# Tuning a nanobody against a bacterial CRISPR-associated protein

The target was a bacterial CRISPR-associated protein, or possibly one domain of it: MSTYEIKLVSDNILKISFAAPAQNDQIVKDVNNQLKQMIENGELLGGELLKVNGPASLPVAMVIAHHVGHLYQAIACFDPKLAKYVVSIAHGDKYSIGDLIS

The starting nanobody, numbered sequentially along its chain, was: QVQLVESGGGLVQAGGSLRLSCAASGFTLSTYLGYWYRQAPGKEREWVAAINKDGSNTRYADSVKGRFTISRDNAKNTVYLQMNSLKPEDTAVYYCNVRRFFRTGDSISYWGQGTQVTVSA

Backbone model:
């Protein structure tokens, strides 16, 4: 059973959640392996924007950013308090870091 | 010698069509993901389309959905972009990019030199 669930929905929303109980050292290894597989098999293909929605520890968030940060023109993470996605990584002209996206 | 060469650009009237080709030599394209980007004068390069290794999965920028189709022929070592219903705002240099990801986390990427597409009103 995996320690973290990663699912791509609507071709641009990465839904993430903690799964089987584990410490972050094991969770980040699991996340790293799952993301490598998703990229290698073309499930994470790239695009204009990837929205990331779900809970992550700082180590997990950094592993996610490492894998997807150069694959998409922009990455935005959901902030439950703002109820919006906050652009955290941006390349090109369409998005700027700090932009709020619904 | 590793090369990635785009062709098929040119001048076309609005509403017209063009087919871009991106031919690889010196390496086998079948293990690479395929991408098209474009860059208009004075703008940053923007992503247009992506295709996975066997062509079963494709993605498009919102501005081109329904008008552009990315495809590939691995036997011909080539990636294509069929551009229909062209608009003046599609005017740009179009770049082919291919990327291979390894289980180690490393990747290799190649870029072509670009082909000009000009769409007149």
């Amino acid at each position: 059973m995996s320690t973290y669930e990663i699912k791509l929905v609507s071709d641009n929303i990465l839904k993430i959640s903690f799964a089987a109980p584990a410490q972050n050292d094991q969770i980040v290894k699991d996340v790293n392996n799952q993301l490598k597989q998703m990229i290698e098999n073309g499930e994470l293909l790239g695009g204009e924007l990837l929205k990331v929605n779900g809970p992550a520890s700082l180590p997990v968030a950094m592993v996610i950013a490492h894998h997807v940060g150069h694959l998409y023109q922009a990455i935005a993470c959901f902030d439950p308090k703002l109820a919006k996605y906050v652009v955290s990584i941006a390349h090109g002209d369409k998005y700027s870091i700090g932009d709020l996206i619904s | 010698q590793v090369q990635l060469v785009e062709s098929g650009g040119g001048l076309v009237q609005a509403g017209g069509s063009l087919r871009l080709s991106c031919a690889a030599s010196g390496f086998t394209l079948s293990t690479y993901l395929g991408y098209w980007y474009r860059q208009a004068p004075g703008k940053e390069r923007e992503w247009v389309a992506a295709i996975n290794k066997d062509g079963s999965n494709t993605r498009y920028a919102d501005s081109v959905k329904g008008r552009f189709t990315i495809s590939r022929d691995n036997a011909k070592n080539t990636v294509y972009l069929q551009m229909n219903s062209l608009k003046p705002e599609d005017t740009a240099v179009y770049y082919c990019n291919v990327r291979r990801f390894f289980r180690t986390g490393d990747s290799i990427s190649y870029w072509g030199q670009g082909t000009q597409v000009t769409v007149s009103a």

Every structure and binding outcome here came from a computed prediction, not a measurement.

## The CDRs around target L45

Trial 1 made two mutations in the binder's CDR2, A50G and G55S. With both installed, the nanobody was predicted to be a better binder. A50 had rested against target L45, which glycine only grazed, while position 55 had no stable contact before or after. In the framework, binder W47 gained packing against target G46, and binder E44 lost its packing against target G92. Removing a methyl group may have let the target loop settle closer to W47, though neither mutation was tried alone. This design became the parent sequence.

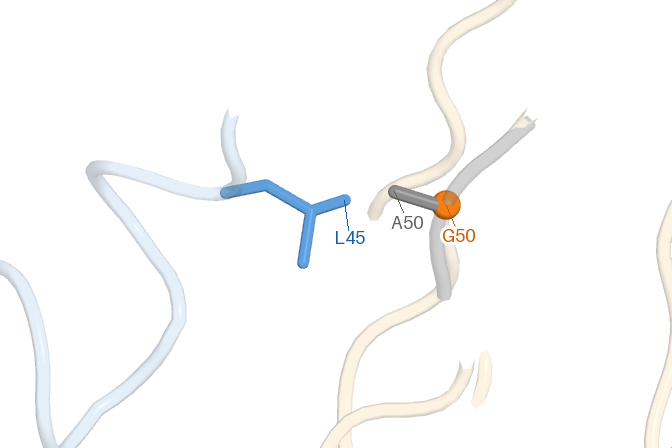
A50G beside target L45, with the old side chain in gray, the new one in orange and target residues in blue. Here and below, any dashes link polar atoms that lie close in one sampled model; the description keeps to bonds found in a majority of the models.

Trial 2 paired L33F in CDR1 with R99L in CDR3. Introduced into the parent sequence, they produced a large loss in predicted binding. Binder L33 had leaned on target L45, and R99 had hydrogen-bonded to the backbone of target H70. The variant could not be placed reliably on the target, so crowding by the larger ring and loss of the hydrogen bond remained only possible causes.

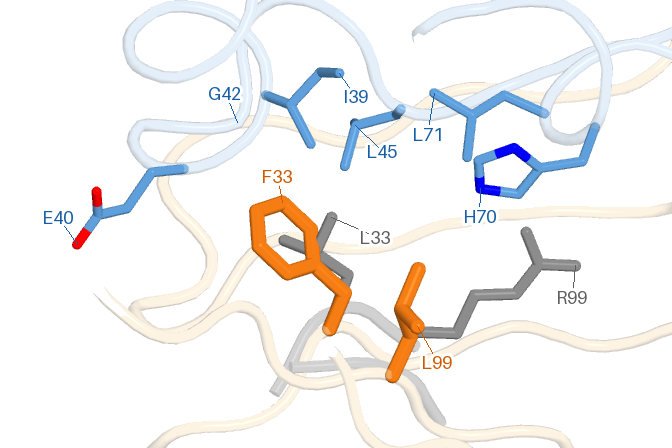
L33F and R99L among target I39, E40, L45, H70 and L71.

In trial 3, the CDR2 mutations N57S and R59L rendered the modelled binder far less sticky toward the target. Both original residues had pressed against target L45, with N57 also bonding to the backbone of target G42 and R59 lying against target D11. No dependable complex emerged. The shorter replacements may have been unable to reach the same partners.

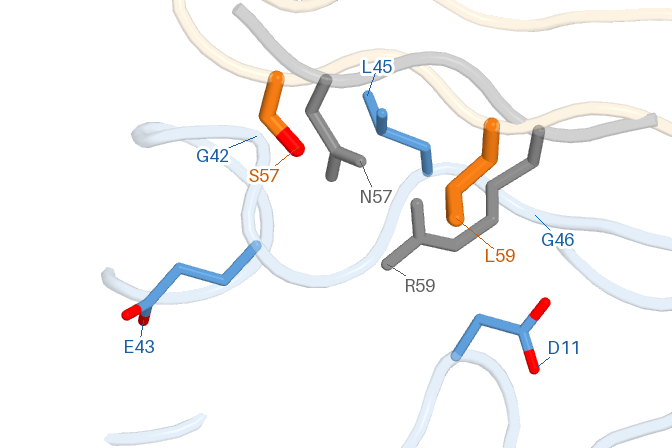
R59L and N57S near target D11, G42, E43 and L45.

## CDR3 and the helix carrying target E40

Trial 4 combined T58Y in CDR2 with R103Y in CDR3. With these tyrosines in place, the binder was predicted to be far inferior. Position 58 only brushed target L45 either way. Binder R103 had packed against target E40 and formed a salt bridge with it; tyrosine did neither, although the backbone hydrogen bond to target K36 survived. Binder L33 also lost its packing on target L45, and binder K53 its bond to the E40 backbone. Removing a positive charge beside a glutamate plausibly contributed.

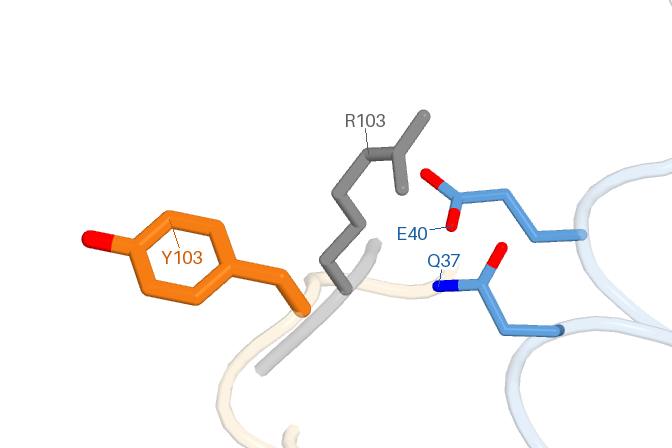
R103Y next to target Q37 and E40.

Trial 5 put F101K and R103K into CDR3 of the parent sequence, and computed binding fell steeply. F101 had lain against the hydrophobic target residues I39 and L71, whereas lysine kept only I39. K103 retained the backbone bond to target K36 but lost the packing and salt bridge with E40. Positive charge alone apparently could not stand in for arginine's longer reach and broad guanidinium group, at least alongside F101K.

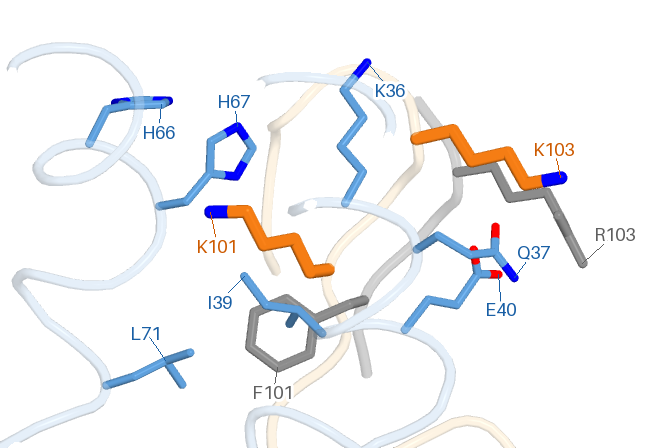
F101K and R103K with target K36, I39, E40 and L71.

## Where the loops meet, from target I39 to L45

In trial 6, L33I, N52L, N57L and F101K left the binder much less sticky in the prediction, with no trustworthy bound arrangement. In the parent sequence, L33 and N57 had packed against target L45, N52 had skimmed target N41, G42 and L45, and F101 had covered target I39 and L71. A leucine side chain cannot reproduce N57's hydrogen bond, and lysine is a poor match for a hydrophobic patch, so there were several suspects.

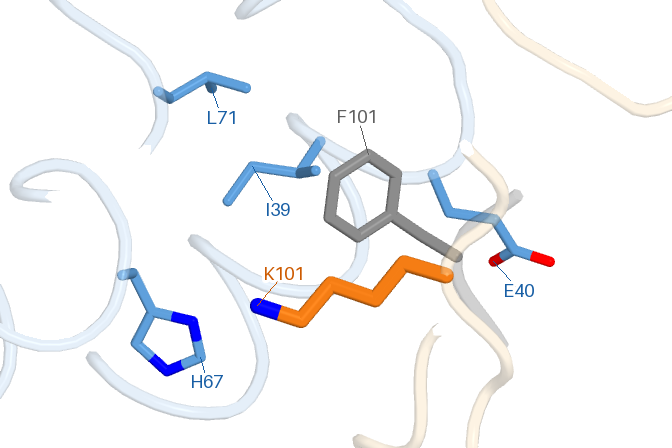
F101K, laid onto the parent sequence's pose, near target I39, E40, H67 and L71.

Trial 7 brought in L33N in CDR1 and S109E in CDR3. Carrying both, the nanobody was predicted to be a superior binder. Asparagine still packed against target L45, suggesting that position 33 did not need a hydrophobic side chain, while position 109 made no lasting contact in either form. Binder E44 regained target G92, and binder E46 was no longer close to the like-charged target E48, although R103 lost its backbone bond to target K36. Reduced repulsion may have helped, but the contacts did not single out either mutation. Both were carried forward.

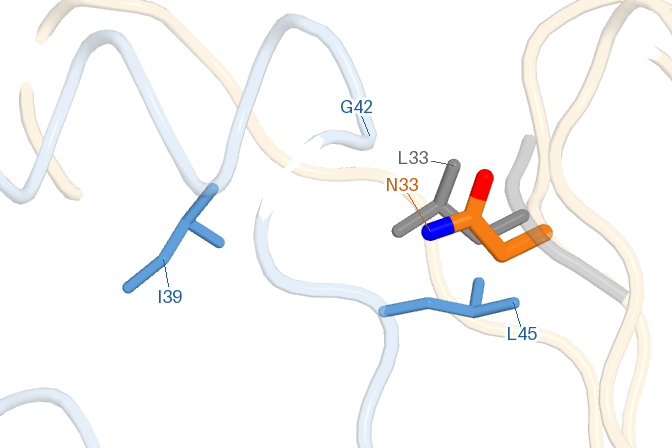
L33N beside target I39, G42 and L45.

Trial 8 introduced N33Y, N52V, R59Y and R103W into the new parent sequence and produced a large drop in expected binding. Binder R59 and R103 had formed salt bridges with target D11 and E40, respectively, while N33 and, more lightly, N52 had touched target L45. The variant had no convincing placement. Neutral aromatic rings cannot supply those charge pairs, and their bulk may have added to the trouble.

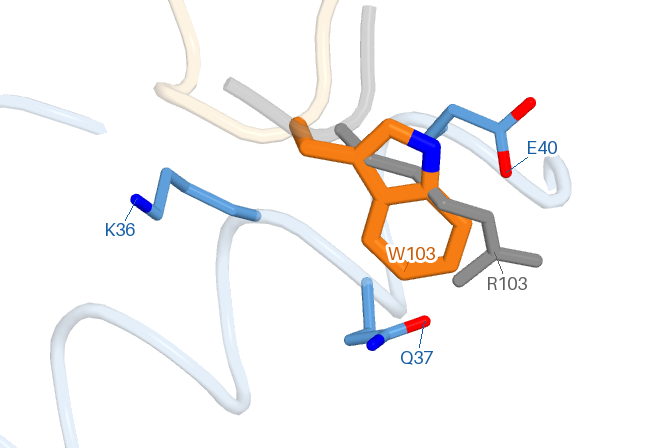
R103W, overlaid on the parent sequence's pose, with target K36, Q37 and E40.

## The target's G42 to G46 loop and its flanks

In trial 9, Y35N, N57D, F102L and R103L made the modelled binder far less sticky, and its position on the target became uncertain. Binder Y35, in CDR1, had both packed against target L45 and hydrogen-bonded to its backbone, a reach that asparagine probably lacked. Aspartate at 57 gave up the amide donor that likely served target G42. F102 had only grazed target E40, but R103L removed the charge that had paired with it.

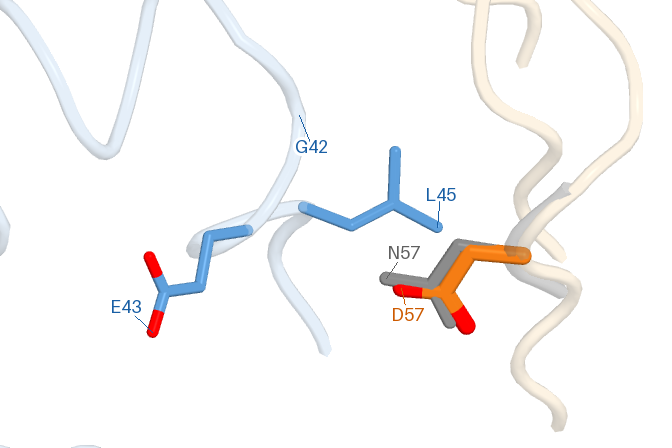
N57D, placed on the parent sequence's pose, beside target G42, E43 and L45.

Trial 10 tested Y35I, I51V, R59Y and G105V. With this set installed, the binder was predicted to be much poorer, and no reliable complex was found. Binder I51 and G105 had made only glancing contact with target L45 and K36, respectively. The likelier costs were Y35's hydrogen bond to the L45 backbone and R59's salt bridge with target D11.

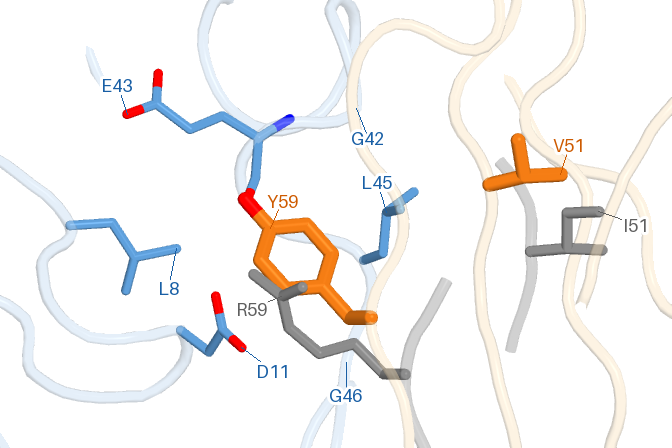
R59Y and I51V near target L8, D11, G42 and L45.

Trial 11 added I51W and T58M to CDR2 of the parent sequence, causing a large loss in computed binding. Both original residues had hardly touched target L45, and the variant could not be positioned with confidence, so the contacts did not explain the result. Position 51 usually faces into a nanobody's own fold, where tryptophan might have distorted the loop.

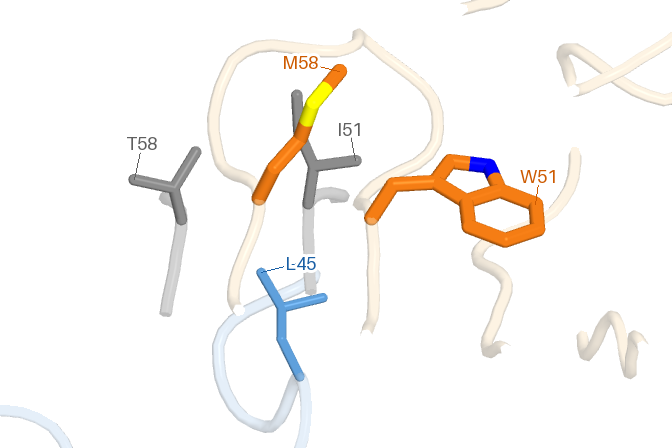
I51W and T58M with target L45.

In trial 12, K53Y, N57Y, T58F and R59I rendered the binder far less sticky by prediction, leaving no credible binding geometry. T58 had contributed little direct contact, but K53 had held target E40 through a salt bridge and a hydrogen bond to its backbone. Binder N57 had bonded to target G42, and R59 had paired with target D11. Aromatic and aliphatic replacements probably suited this polar rim around L45 poorly.

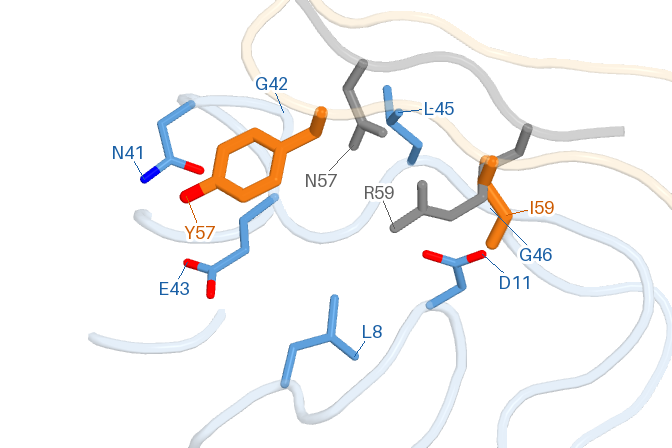
R59I and N57Y among target D11, N41, G42, E43 and L45.

## From target K36 and E40 across to H70

Trial 13 joined I51W to R103N. With the pair installed, the nanobody was predicted to be a far weaker binder, again without a dependable pose. Binder I51 had only skimmed target L45, whereas R103 had made a salt bridge with target E40 that short, neutral asparagine could not form. Since I51W had also featured in trial 11, the loss could not be pinned on position 103 alone.

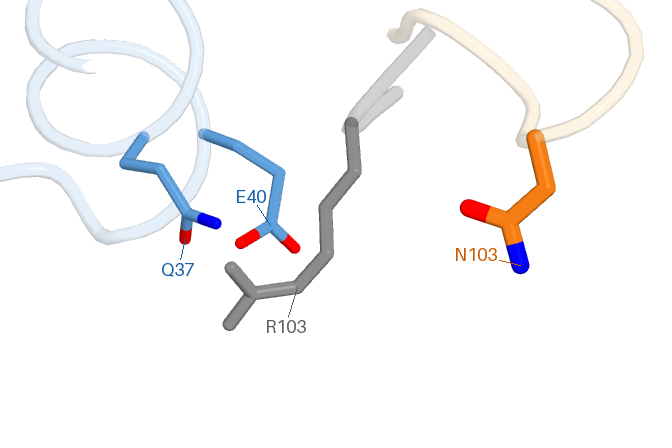
R103N, superimposed on the parent sequence's pose, near target Q37 and E40.

Trial 14 introduced N33L, K53H, R99T and F101Y into the parent sequence and produced a loss in predicted binding. H53 rested against target N41 in place of lysine's bonds to E40, and T99 lost the hydrogen bond to target H70. Y101 kept target I39 and L71 and added packing against E40. Leucine at 33 still met target L45, but binder E46 again lay near target E48, as it had before trial 7. Lost polar bonds and renewed repulsion may have outweighed the extra packing.

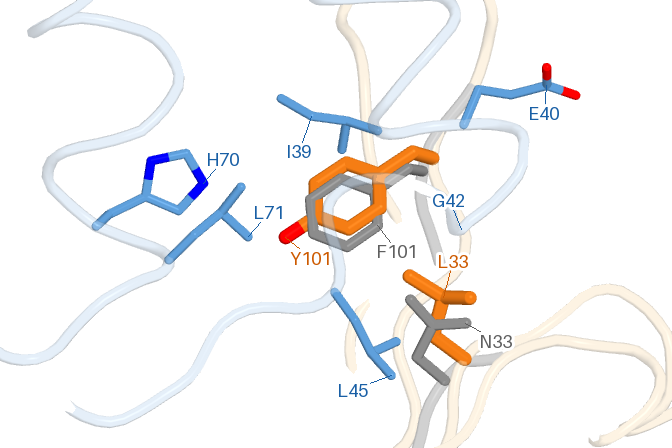
F101Y and N33L with target I39, E40, L45 and L71.

In trial 15, N52Y, N57L, R99L and R103Y made the computed binder much less sticky, with no clear way of sitting on the target. N52 had made only light contacts, but N57, R99 and R103 had formed polar links to target G42, H70 and E40, respectively. Giving these up together was probably costly, though their separate shares were unknown.

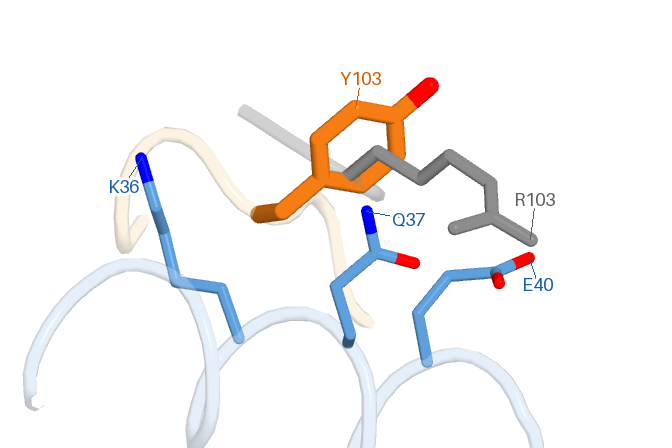
R103Y, laid over the parent sequence's pose, beside target K36, Q37 and E40.

Trial 16 combined I51E and T58I in CDR2 with R99H and T104S in CDR3. With all of them installed, the binder was predicted to be superior. Positions 51 and 58 still only brushed target L45. S104 made a backbone hydrogen bond to target K36, which threonine had merely grazed, and binder D62 in the framework gained a salt bridge with target K94. Meanwhile, H99 lost contact with target H70, and binder R59 lost its salt bridge with target D11, so neither interaction appeared essential. The new bonds may have more than compensated, and the whole set entered the parent sequence.

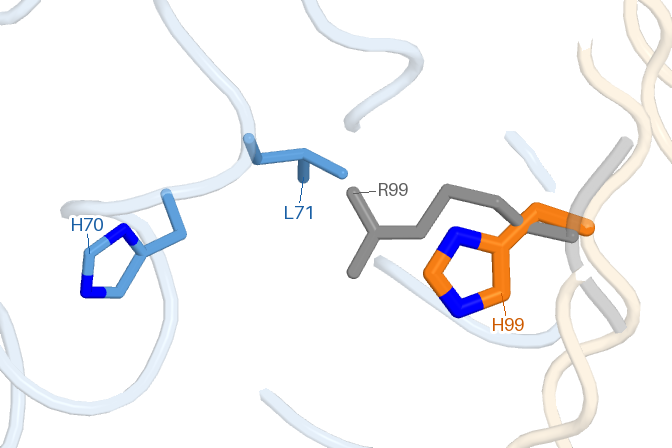
R99H near target H70 and L71.

Trial 17 introduced Y35W, N52G, S104G and G105P into that parent sequence and produced a large loss in modelled binding, with no reliable complex to inspect. Tryptophan may have been too bulky for Y35's place against target L45. Binder N52 and G105 had touched the target only lightly, but glycine and proline alter a loop's preferred shape, which could have disturbed the backbone bond from position 104 to target K36.

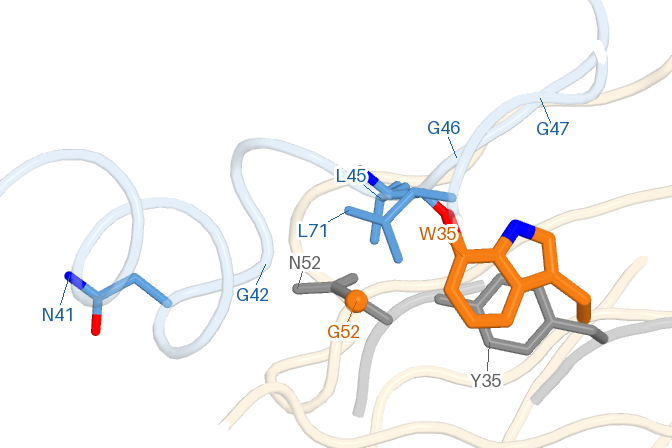
Y35W and N52G among target N41, G42, L45, G46 and L71.

## The interface as a whole

The best design came from trial 16 and carried L33N, A50G, I51E, G55S, T58I, R99H, T104S and S109E. It was predicted to bind far better than the starting nanobody, with a confidently modelled interface.

Its sequence was: QVQLVESGGGLVQAGGSLRLSCAASGFTLSTYNGYWYRQAPGKEREWVAGENKDSSNIRYADSVKGRFTISRDNAKNTVYLQMNSLKPEDTAVYYCNVHRFFRSGDSIEYWGQGTQVTVSA

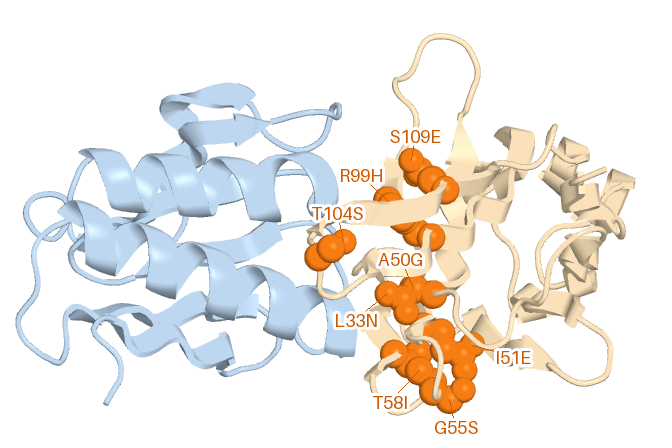
The final complex, with the target in pale blue, the binder in pale orange and side chains that differ from the start as orange spheres.

The predictions favored a binder that surrounded target L45 with side chains able both to pack and to hydrogen-bond. Binder N33, Y35, N57 and R59 all lay against that leucine, while Y35 bonded to its backbone, N57 to the backbone of target G42 and E43, and R59 to that of target D11. On the neighboring helix, they favored an aromatic ring at binder position 101 over target I39 and L71, with K53 and R103 pairing with target E40 and the backbone of S104 meeting target K36.

The framework took part too. Binder W47 lay against target G46, G47 and Q73, E44 against target G92 and D93, and A61 against target E48, while D62 paired with target K94. Gains came with mutations at positions of little direct contact, along with a similarly sized residue at 33 and a smaller one at 99.

The predictions disfavored trading the polar contacts for greasy bulk, placing lysine at 101, or putting large rings at 33, 51 or 58. Every variant that replaced binder Y35, N52, N57, R59 or R103 was predicted to bind far worse, even when R103 became lysine. Those mutations always came with others, so these residues were sensible ones to keep, although none was shown to be indispensable on its own.